The target is a RES domain-containing protein from unclassified *Mesorhizobium*, and the sequence below may be only one domain of it. RES domains are best known from bacterial toxin-antitoxin systems.

Target sequence: MHVYRIEHPNHPDEGPWQTGAVYRYDANRREDACSAYDHPGPRCSGEAGTALSHIFRQDRSARESYVFGFRSKTQLVLWFSSKAGRQAMQEAGTATLRVYEVAPEHVAKGNRQVAFKRDAARPVATLNLATFKPAGEC

The binder is an 84-residue minibinder.

Starting binder sequence: MKVTWKNGRAKAETTNEKSGKNYELQMKLDREDQVLYVMAIDMATGRAGDPELPVSAGMTNQEIAQKAADYIRTSDESEFNIYR

This is the structural model for those sequences.
């Protein structure tokens, strides 16, 4: 299955919180009232009964092999709904949209996001965060 | 149907005619890319599908919301609810 992950173009282990790209998003989200930080976490009531919620109720060691992503552009857009904010992340050079192919057994599906084993995932595309069109590879 | 739009976002509810299941729709409109992003949430289980619907420049926001509600109401669930 495909999973969409916002990550540093040259350091794929670095997500948007580790690089500070979410601060660039929030500073530029203009007409979108939602901050990157306003979204519920993996243990919220909206994730009850999902595989994602299950992993984040276990011991920390059980979940440490997972990174966050989205199963679709829809999940991503509903989380990062400001196109201007996503454009700012891309233009800063600290975030891009990576598409991974990963076996479903390595994906913990949630309603608003997923977690997946990045070490078991194969990168298949790099997309622009604002347009979702192919971006140059790093 | 009458929905409130704020910052290209809206919510709606409909019942799928084929399954009888009630869905909450959470939507984000991108007029530049001519696409509506839809999360269709089964209200009994909380499980969701996430279809993308094309929109045209001539559609009003209310017509777009109605298109999404009609799609969820009339389609086979296998078309949009792939994570059940």
């Amino acid at each position: 299955m495909h999973v969409y992950r916002i990550e540093h173009p040259n350091h794929p282990d670095e997500g948007p919180w580790q690089t500070g790209a979410v601060y660039r998003y929030d500073a530029n989200r203009r007409e979108d009232a939602c901050s990157a930080y306003d979204h519920p976490g993996p243990r919220c009531s909206g994730e009850a009964g999902t595989a994602l919620s299950h992993i984040f109720r276990q011991d920390r060691s059980a979940r440490e092999s997972y990174v966050f992503g989205f199963r679709s552009k829809t999940q991503l857009v509903l989380w990062f709904s400001s196109k201007a904010g996503r454009q700012a992340m891309q233009e800063a050079g600290t975030a891009t949209l990576r598409v991974y192919e990963v076996a479903p057994e390595h994906v913990a599906k949630g309603n608003r996001q997923v977690a997946f084993k990045r070490d078991a995932a194969r990168p298949v595309a790099t997309l622009n965060l604002a347009t979702f069109k192919p971006a140059g590879e790093c | 149907m009458k929905v409130t739009w704020k910052n290209g976002r809206a919510k709606a509810e409909t019942t799928n005619e084929k399954s009888g299941k009630n869905y909450e729709l959470q939507m984000k409109l991108d007029r530049e890319d001519q696409v509506l992003y839809v999360m269709a949430i089964d209200m009994a289980t909380g499980r969701a599908g996430d279809p993308e619907l094309p929109v045209s420049a001539g559609m009003t926001n209310q017509e777009i919301a109605q298109k999404a509600a009609d799609y969820i109401r009339t389609s086979d669930e296998s078309e949009f609810n792939i994570y059940r």

Every structure here is a model, and every verdict on binding is a prediction read from the modelled interface, not a measurement.

The site centred on a target helix carrying Lys73, Thr74, Gln75, Val77, Leu78 and Lys83. Around it lay Arg71 and Ser72, an acidic loop with Glu31 and Asp32, and a stretch running from Lys109 to Arg112. It mixed positive charge with a modest greasy patch.

The starting binder met it mostly with strands. Its Asp30, Glu32 and Asp33 all formed salt bridges with the target's Lys83, and its Asp50 formed another with Arg71. The binder's Tyr37 lay across Lys73, Thr74 and Val77, while its Lys28 packed against Val77 and Ser81 and bonded to the backbone of Ser81. Each variant below was built on the current lead, which changed only when a variant was predicted to beat it.

## N7D and R47E

Asn7, in a loop of the binder, hydrogen-bonded to the backbone of the target's Glu31 and packed against Glu31 and Asp32. Arg47, on a strand, hydrogen-bonded to the backbone of the target's Gly49.

Status of N7D with R47E: predicted affinity improved over the starting design, so this variant became the current lead. The modelled contacts don't explain why. Asp7 sat near Asp32, a like charge, and Glu47 made only slight contact with Asn111. Met39 gained Gln75 but lost Arg112, and Ala48 no longer packed on Asn111.

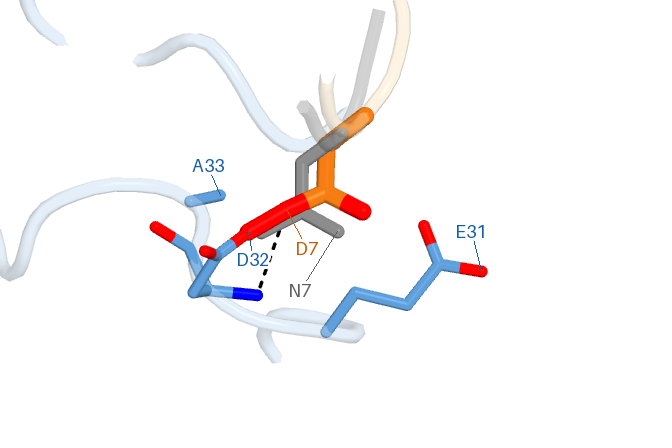
Close-up of N7D near the target's Glu31, Asp32 and Ala33, with the old side chain gray, the new one orange and the target's residues blue. The close-ups each come from a single predicted structure, whose polar contacts are dashed; the text goes by what most predictions agree on, which may be fewer bonds.

## D7E, K28L, D30R and A48V

In the current lead, Asp7 sat close to the target's Asp32. Lys28 packed on Val77 and Ser81 and bonded to the backbone of Ser81, Asp30 held a salt bridge with Lys83, and the backbone of Ala48 hydrogen-bonded to Arg71.

Taken together, these four substitutions were classified as strongly affinity-reducing by prediction, and the lead stayed put. The model gave no trustworthy placement for the variant, so its new contacts can't be read. One likely problem is D30R, which would swap a negative charge for a positive one near Lys83.

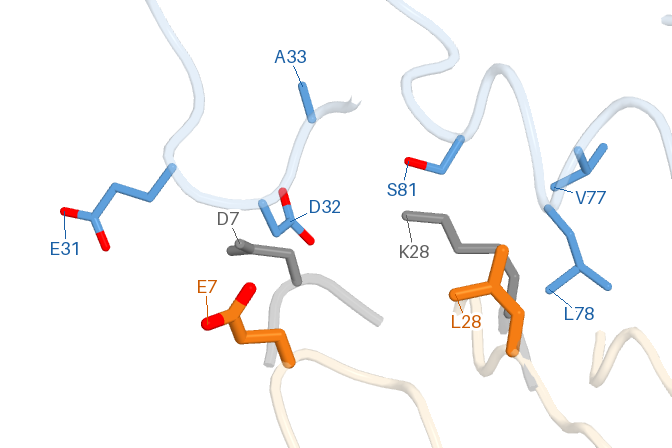
Close-up of K28L and D7E, with the target's Glu31, Asp32, Ala33, Val77, Leu78 and Ser81.

## K28N and E32Y

Lys28 again contributed its packing on Val77 and Ser81 and its bond to the Ser81 backbone. Glu32, in a binder loop, formed a salt bridge with the target's Lys83.

Once K28N and E32Y were introduced, the binder was predicted to become a much weaker one, and the variant was dropped. No dependable pose came out of the model. Tyrosine carries no negative charge, so the salt bridge from position 32 was probably lost.

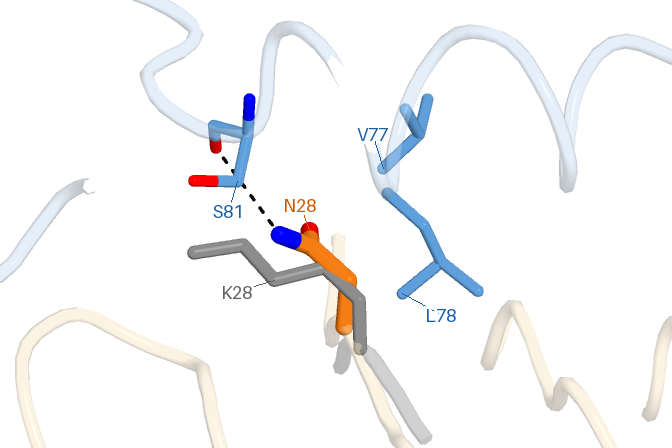
Close-up of K28N, with the target's Val77, Leu78 and Ser81.

## D33E and V35K

Asp33 was another of the acids in salt bridges with the target's Lys83. Val35, on a strand, had no steady contact with the target.

Under D33E and V35K, the interface was predicted to be neither stronger nor weaker, so the lead was kept. Glu33 made light contact with Lys83, Ala130, Thr131 and Phe132, while Lys35 still touched nothing steadily. Elsewhere, Tyr83 lost a hydrogen bond to Arg71. The negative charge kept near Lys83 may be why so little changed.

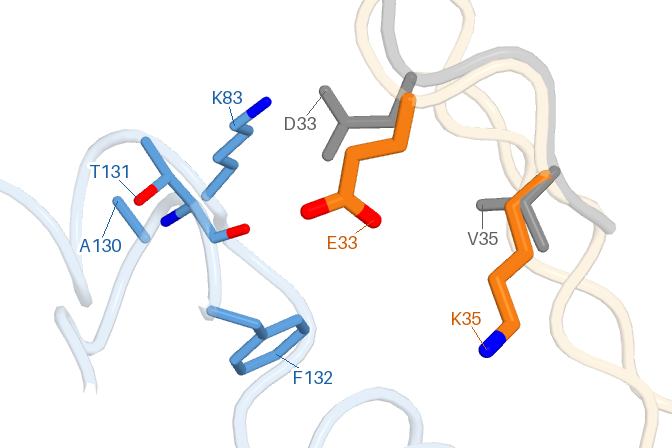
Close-up of D33E and V35K, with the target's Lys83, Ala130, Thr131 and Phe132.

## Y37F and D50E

Tyr37 packed on the target's Lys73, Thr74 and Val77. Asp50 formed a salt bridge with Arg71, hydrogen-bonded to Ser72 and packed on Ser72 and Thr74.

Status of Y37F with D50E: predicted affinity diminished versus the current lead, which remained in place. The contacts don't account for this. Phe37 packed on the same three residues, and Glu50 kept the salt bridge and the Ser72 bond while adding one to Gln75. Tyr83 did lose its hydrogen bond to Arg71, but that had also happened in the D33E and V35K variant, at no predicted cost.

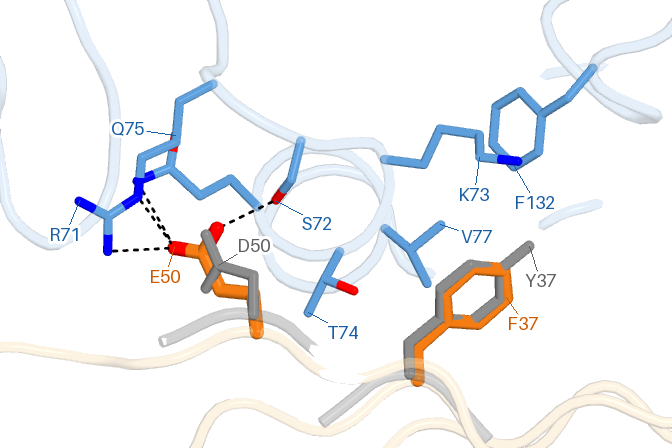
Close-up of D50E and Y37F, with the target's Arg71, Ser72, Lys73, Thr74, Gln75, Val77 and Phe132.

## E32D and E47S

Glu32 held its salt bridge with the target's Lys83, while Glu47 brushed Asn111.

The E32D and E47S mutant was classified as affinity-reducing by prediction, and the lead was unchanged. Asp32 of the binder made only slight contact with Lys83, and Ser47 touched Asn111 as lightly as Glu47 had. Met39 regained Arg112, and Tyr83 lost its bond to Arg71. Aspartate has the same charge as glutamate but a shorter side chain, which may have weakened the pairing with Lys83, though E47S could have contributed too.

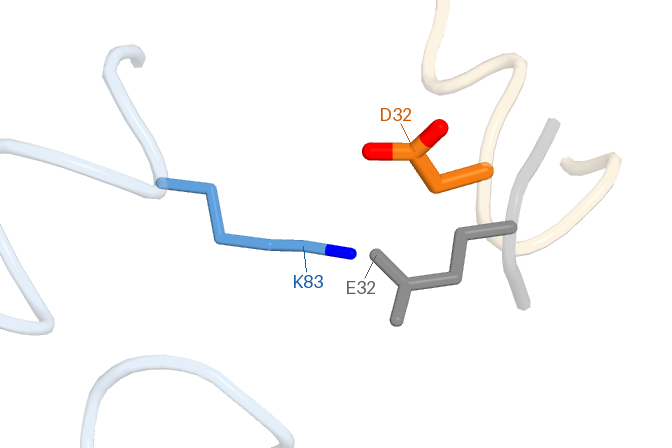
Close-up of E32D, with the target's Lys83.

## D7N, E47R, N61L and E79D

Asp7 sat near the target's Asp32, and Glu47 grazed Asn111. Asn61, on a helix, and Glu79, in a loop, had no steady contact with the target.

Once these four substitutions were introduced, the binder was predicted to become a weaker one, and they were not carried forward. Asn7 hydrogen-bonded to the backbone of Asp32 and packed on that residue, which looks favorable. Arg47 still only grazed Asn111, and positions 61 and 79 stayed out of contact. Nothing in the interface explains the drop, and no single substitution can be blamed.

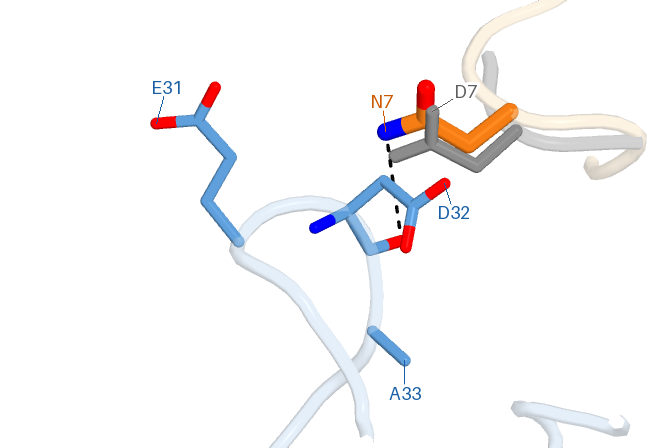
Close-up of D7N, with the target's Glu31, Asp32 and Ala33.

## K28S and Y37R

This pair changed two central contacts: Lys28, on Val77 and Ser81, and Tyr37, on Lys73, Thr74 and Val77.

Under K28S and Y37R, the interface with the target was predicted to become far weaker, and the lead stood. The modelled pose was too uncertain to show what the new side chains did. Arg37 would bring a positive charge toward Lys73 in place of an aromatic ring, a plausible source of trouble.

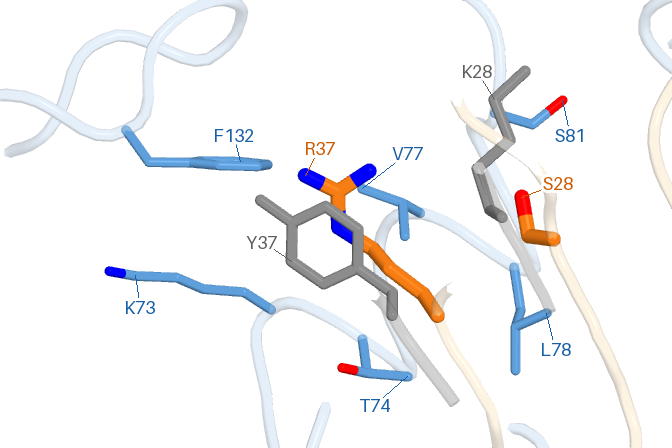
Close-up of Y37R and K28S, with the target's Lys73, Thr74, Val77, Leu78, Ser81 and Phe132.

## D7N, Q26N, N81D and I82V

Asp7 was still close to the target's Asp32. Gln26, on a strand, lightly touched Leu78, Asn81 had no steady contact, and Ile82 brushed Arg71 and Lys109.

Status of the four substitutions: predicted affinity improved over the current lead, and the variant replaced it. Asn7 hydrogen-bonded to the backbone of Glu31 and packed on that residue. Asn26 touched Leu78 as lightly as before, Asp81 lightly met Arg71, and Val82 lost steady contact. Tyr83 gave up its bond to Arg71. Removing a negative charge from beside Asp32 may have helped, although D7N had also appeared in a weaker variant, so it can't take the credit alone.

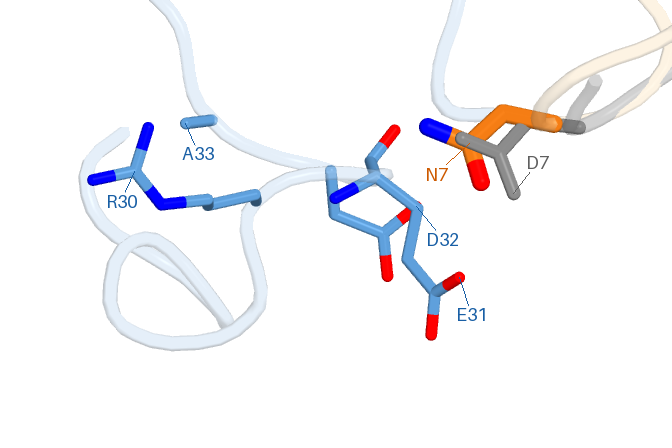
Close-up of D7N, with the target's Arg30, Glu31, Asp32 and Ala33.

## Y37M and E52S

Tyr37 packed on the target's Lys73, Thr74 and Val77. Glu52, farther along the binder's strand 4, made slight contact with Lys73 and Thr74.

The Y37M and E52S mutant was classified as strongly affinity-reducing by prediction, and the lead held. Its contacts are unknown, because the model could not settle on a pose. Methionine is greasy but has no aromatic ring, so it may be a poor stand-in for tyrosine here.

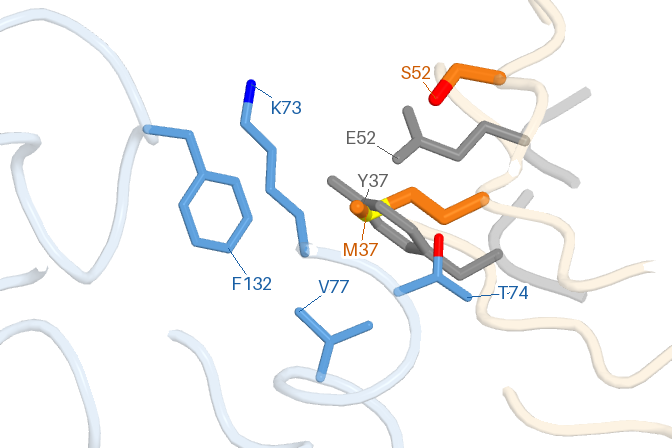
Close-up of Y37M and E52S, with the target's Lys73, Thr74, Val77 and Phe132.

## N26F and D50Q

Asn26 lightly touched the target's Leu78. Asp50 did far more: a salt bridge with Arg71, a hydrogen bond to Ser72, a backbone hydrogen bond to Thr74 and packing on Thr74.

Once N26F and D50Q were introduced, the binder was predicted to become a much weaker one, so neither was kept. The variant's placement was not reliable enough to read. Glutamine is uncharged and can't form a salt bridge with Arg71, which probably mattered, but the bulky Phe26 may have mattered as well.

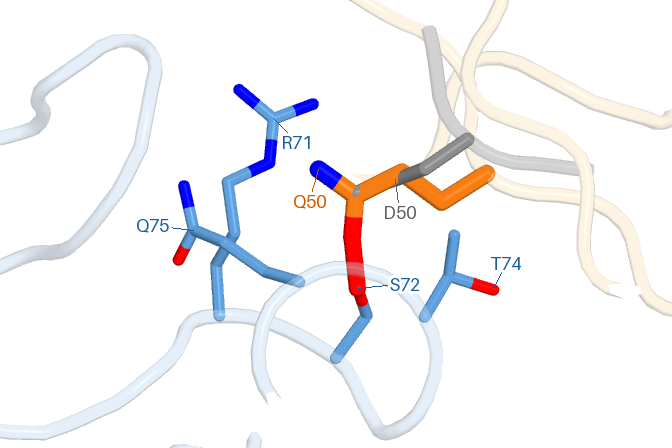
Close-up of D50Q, with the target's Arg71, Ser72, Thr74 and Gln75.

## N7K and A48W

Asn7 hydrogen-bonded to the backbone of the target's Glu31 and packed on Glu31. Ala48 offered a backbone hydrogen bond to Arg71.

Under N7K and A48W, the interface was predicted to become far weaker, and the lead was retained. Lys7 kept the bond to the Glu31 backbone and packed on Asp32. Trp48 kept its backbone bond and packed on Arg71 and Gln75. Glu52 gained a salt bridge with Lys73, and Tyr37 gained Phe132 but lost Lys73. Lys28 lost its bond to the Ser81 backbone, and Gly46 lost its backbone bond to Asn111. The large Trp48 may have disturbed its neighbors.

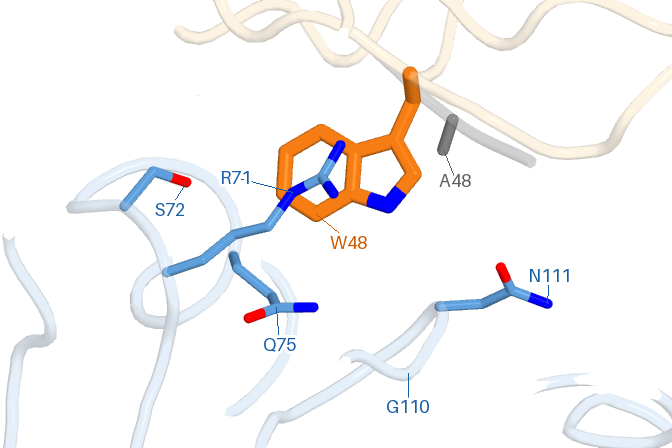
Close-up of A48W, with the target's Arg71, Ser72, Gln75, Gly110 and Asn111.

## R9L and P51V

Arg9, on the binder's first strand, made slight contact with the target's Leu78 and Ser81. Pro51 did the same with Thr74.

Status of R9L with P51V: predicted affinity improved over the current lead, and the variant took its place. Leu9 packed on Ser81, while Val51 still only brushed Thr74. Ala48 gained a backbone hydrogen bond to Asn111 and packed on it. In exchange, Lys28 stopped packing on Ser81 and Asp50 lost its backbone bond to Thr74. A greasy side chain may suit position 9 better than a charged one, but P51V came along with it.

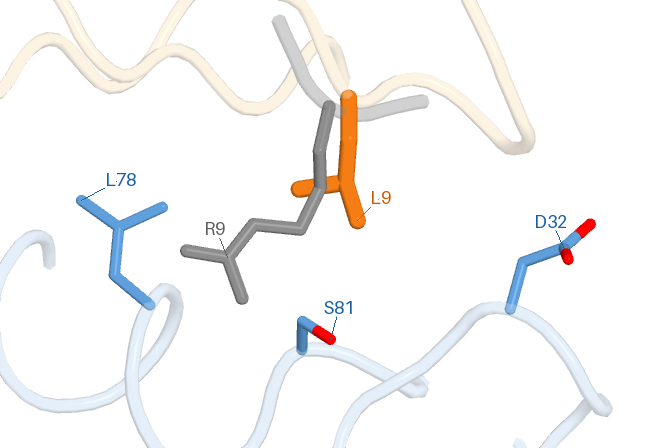
Close-up of R9L, with the target's Asp32, Leu78 and Ser81.

## M27R and K28F

Met27 lightly touched the target's Leu78. Lys28 packed on Val77 and hydrogen-bonded to the backbone of Ser81.

The M27R and K28F mutant was classified as strongly affinity-reducing by prediction, leaving the lead as it was. Arg27 had no steady contact. Phe28 packed on Val77 and Ser81, yet a phenylalanine side chain can't make the hydrogen bond that lysine made, which probably contributed to the loss.

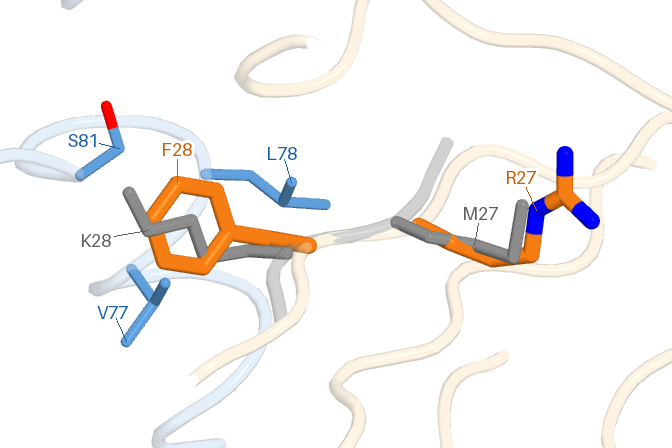
Close-up of K28F and M27R, with the target's Val77, Leu78 and Ser81.

## L9T and G49A

Leu9 packed on the target's Ser81, and Gly49, on strand 4, slightly touched Arg71.

Once L9T and G49A were introduced, the binder was predicted to become a much weaker one, and the lead remained. Neither Thr9 nor Ala49 held a steady contact. Lys28 packed on Ser81 again, Tyr37 reached Phe132 and Asp50 packed on Ser72, but these gains did not rescue the prediction. Threonine is smaller and more polar than leucine, which may explain the lost contact at position 9.

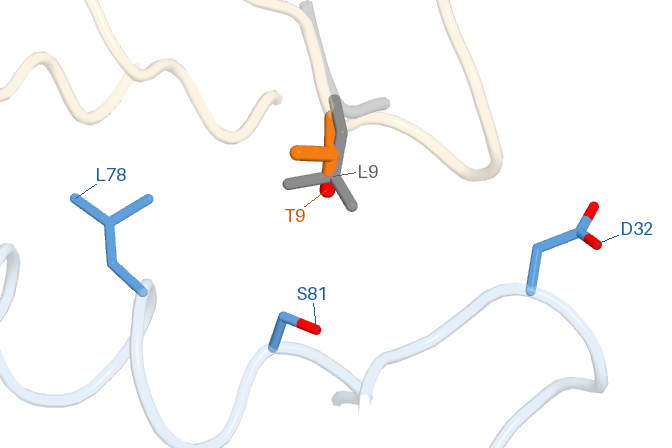
Close-up of L9T, with the target's Asp32, Leu78 and Ser81.

## N7K and L9V

Asn7 now hydrogen-bonded to the target's Asp32 itself and packed on it. Leu9 packed on Ser81.

Under N7K and L9V, the interface with the target was predicted to become far weaker, so the lead was kept. Lys7 still packed on Asp32 but without the hydrogen bond, and Val9 made no steady contact. Valine is greasy like leucine but shorter, and may not have filled the same space.

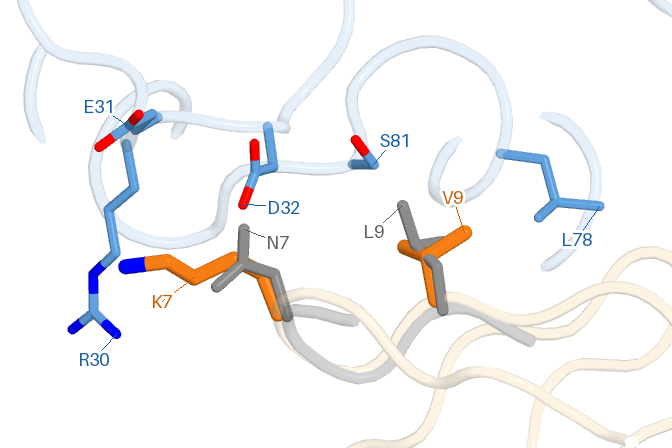
Close-up of N7K and L9V, with the target's Arg30, Glu31, Asp32, Leu78 and Ser81.

## Y37L and D50N

Tyr37 packed on the target's Lys73, Thr74 and Val77. Asp50 combined a salt bridge with Arg71, a hydrogen bond to Ser72 and packing on Thr74.

Status of Y37L with D50N: predicted affinity diminished greatly versus the current lead, which stayed. The model offered no pose worth interpreting. Asparagine is close to aspartate in size but uncharged, so the salt bridge with Arg71 was probably lost, alongside the ring at position 37.

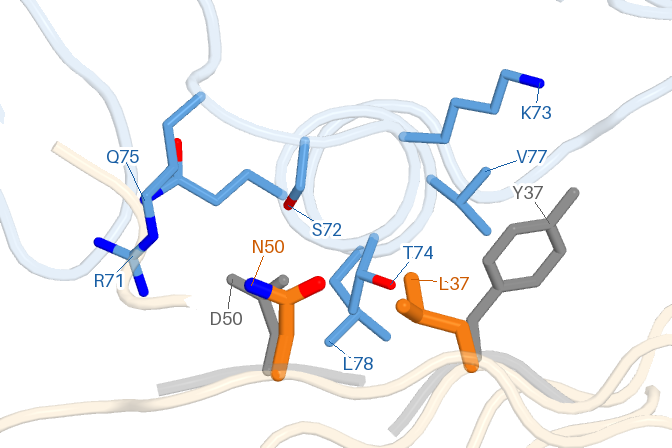
Close-up of D50N and Y37L, with the variant laid onto the earlier design's pose and the target's Arg71, Ser72, Lys73, Thr74, Gln75, Val77 and Leu78 drawn.

## K6H, K28R, D33N and V38Q

Lys6 had no steady contact. Lys28 packed on the target's Val77 and bonded to the Ser81 backbone, Asp33 formed a salt bridge with Lys83, and Val38 brushed Thr74.

The four-substitution mutant was classified as strongly affinity-reducing by prediction, and the lead did not change. Arg28 reproduced both of lysine's contacts, His6 packed on Asp32 and Gln38 still brushed Thr74. Asn26 gained packing on Leu78, and Tyr83 on Lys109. Asn33, however, only lightly touched Thr131 and Lys133, and Asp30 lost its salt bridge with Lys83. Weaker charge pairing around Lys83 is the likeliest reason.

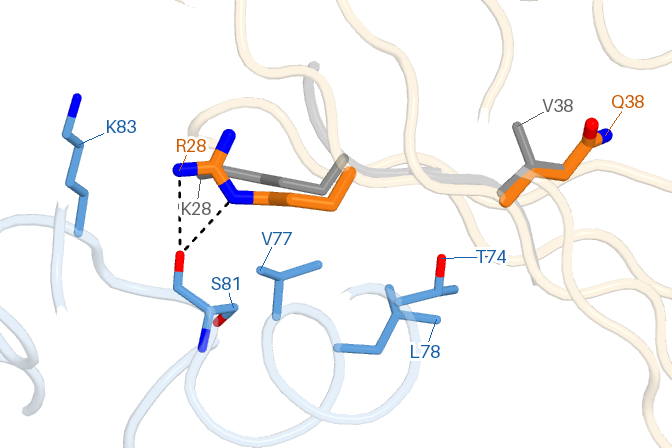
Close-up of K28R and V38Q, with the target's Thr74, Val77, Leu78, Ser81 and Lys83.

## G49D and D50L

Gly49 lightly touched the target's Arg71. Next to it, Asp50 held its salt bridge with Arg71, its bond to Ser72 and its packing on Thr74.

Once G49D and D50L were introduced, the binder was predicted to become a much weaker one, and the lead survived. No pose was firm enough to show the new contacts. Leucine can neither pair with Arg71 nor hydrogen-bond to Ser72 through its side chain, a probable cause of the loss.

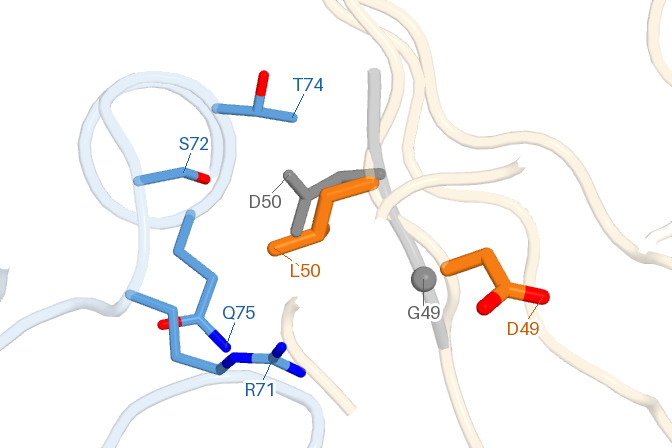
Close-up of D50L and G49D, with the target's Arg71, Ser72, Thr74 and Gln75.

## The best design

The best design overall was the R9L and P51V variant, predicted to bind far better than the start, with a confidently modelled interface. It differed from the start by R9L, Q26N, R47E, P51V, N81D and I82V. Position 7 had gone to aspartate and back to asparagine.

Final binder sequence: MKVTWKNGLAKAETTNEKSGKNYELNMKLDREDQVLYVMAIDMATGEAGDVELPVSAGMTNQEIAQKAADYIRTSDESEFDVYR

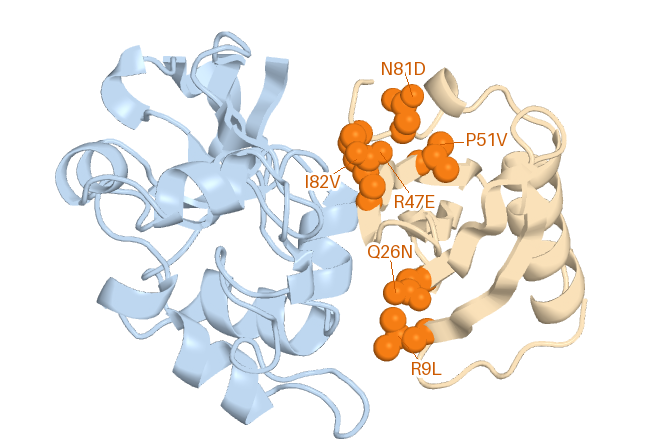
The whole final complex, with the target pale blue, the binder pale orange and the side chains that differ from the start shown as orange spheres.

## What this target wants from a binder

The predictions favor negative charge facing the target's Lys83 and Arg71. Near Lys83, the binder kept Asp30, Glu32 and Asp33. Position 33 seemed to tolerate glutamate, while variants that lost an acid at any of these three positions fared much worse. Shortening Glu32 to aspartate also came with a weaker prediction. Opposite Arg71, Asp50 looks like the best choice: glutamate came with a modest loss, and glutamine, asparagine and leucine with large ones.

Between those charges, the predictions favor tyrosine at position 37, against Lys73, Thr74 and Val77. Phenylalanine came with a smaller loss than arginine, methionine or leucine. Lysine is favored at position 28, where it can both pack on Val77 and bond to the Ser81 backbone. Every replacement coincided with a large loss, even arginine, which kept those contacts.

At the edges, leucine looks best at position 9, where threonine and valine lost contact with Ser81. Position 7 suits asparagine, and lysine is best avoided there. Position 48 seems to want a small residue that leaves its backbone free to bond with Arg71 and Asn111, since valine and tryptophan both came with large losses. Glycine is the safer choice at 49. Glutamate at 47 was part of every lead after the start, though its contacts don't show why.

All of these substitutions were tried in company, so each preference is a lean rather than a proof. The broad pattern is steadier: keep the acids facing Lys83 and Arg71, keep Tyr37 and Lys28 between them, and be wary of bulk at position 48.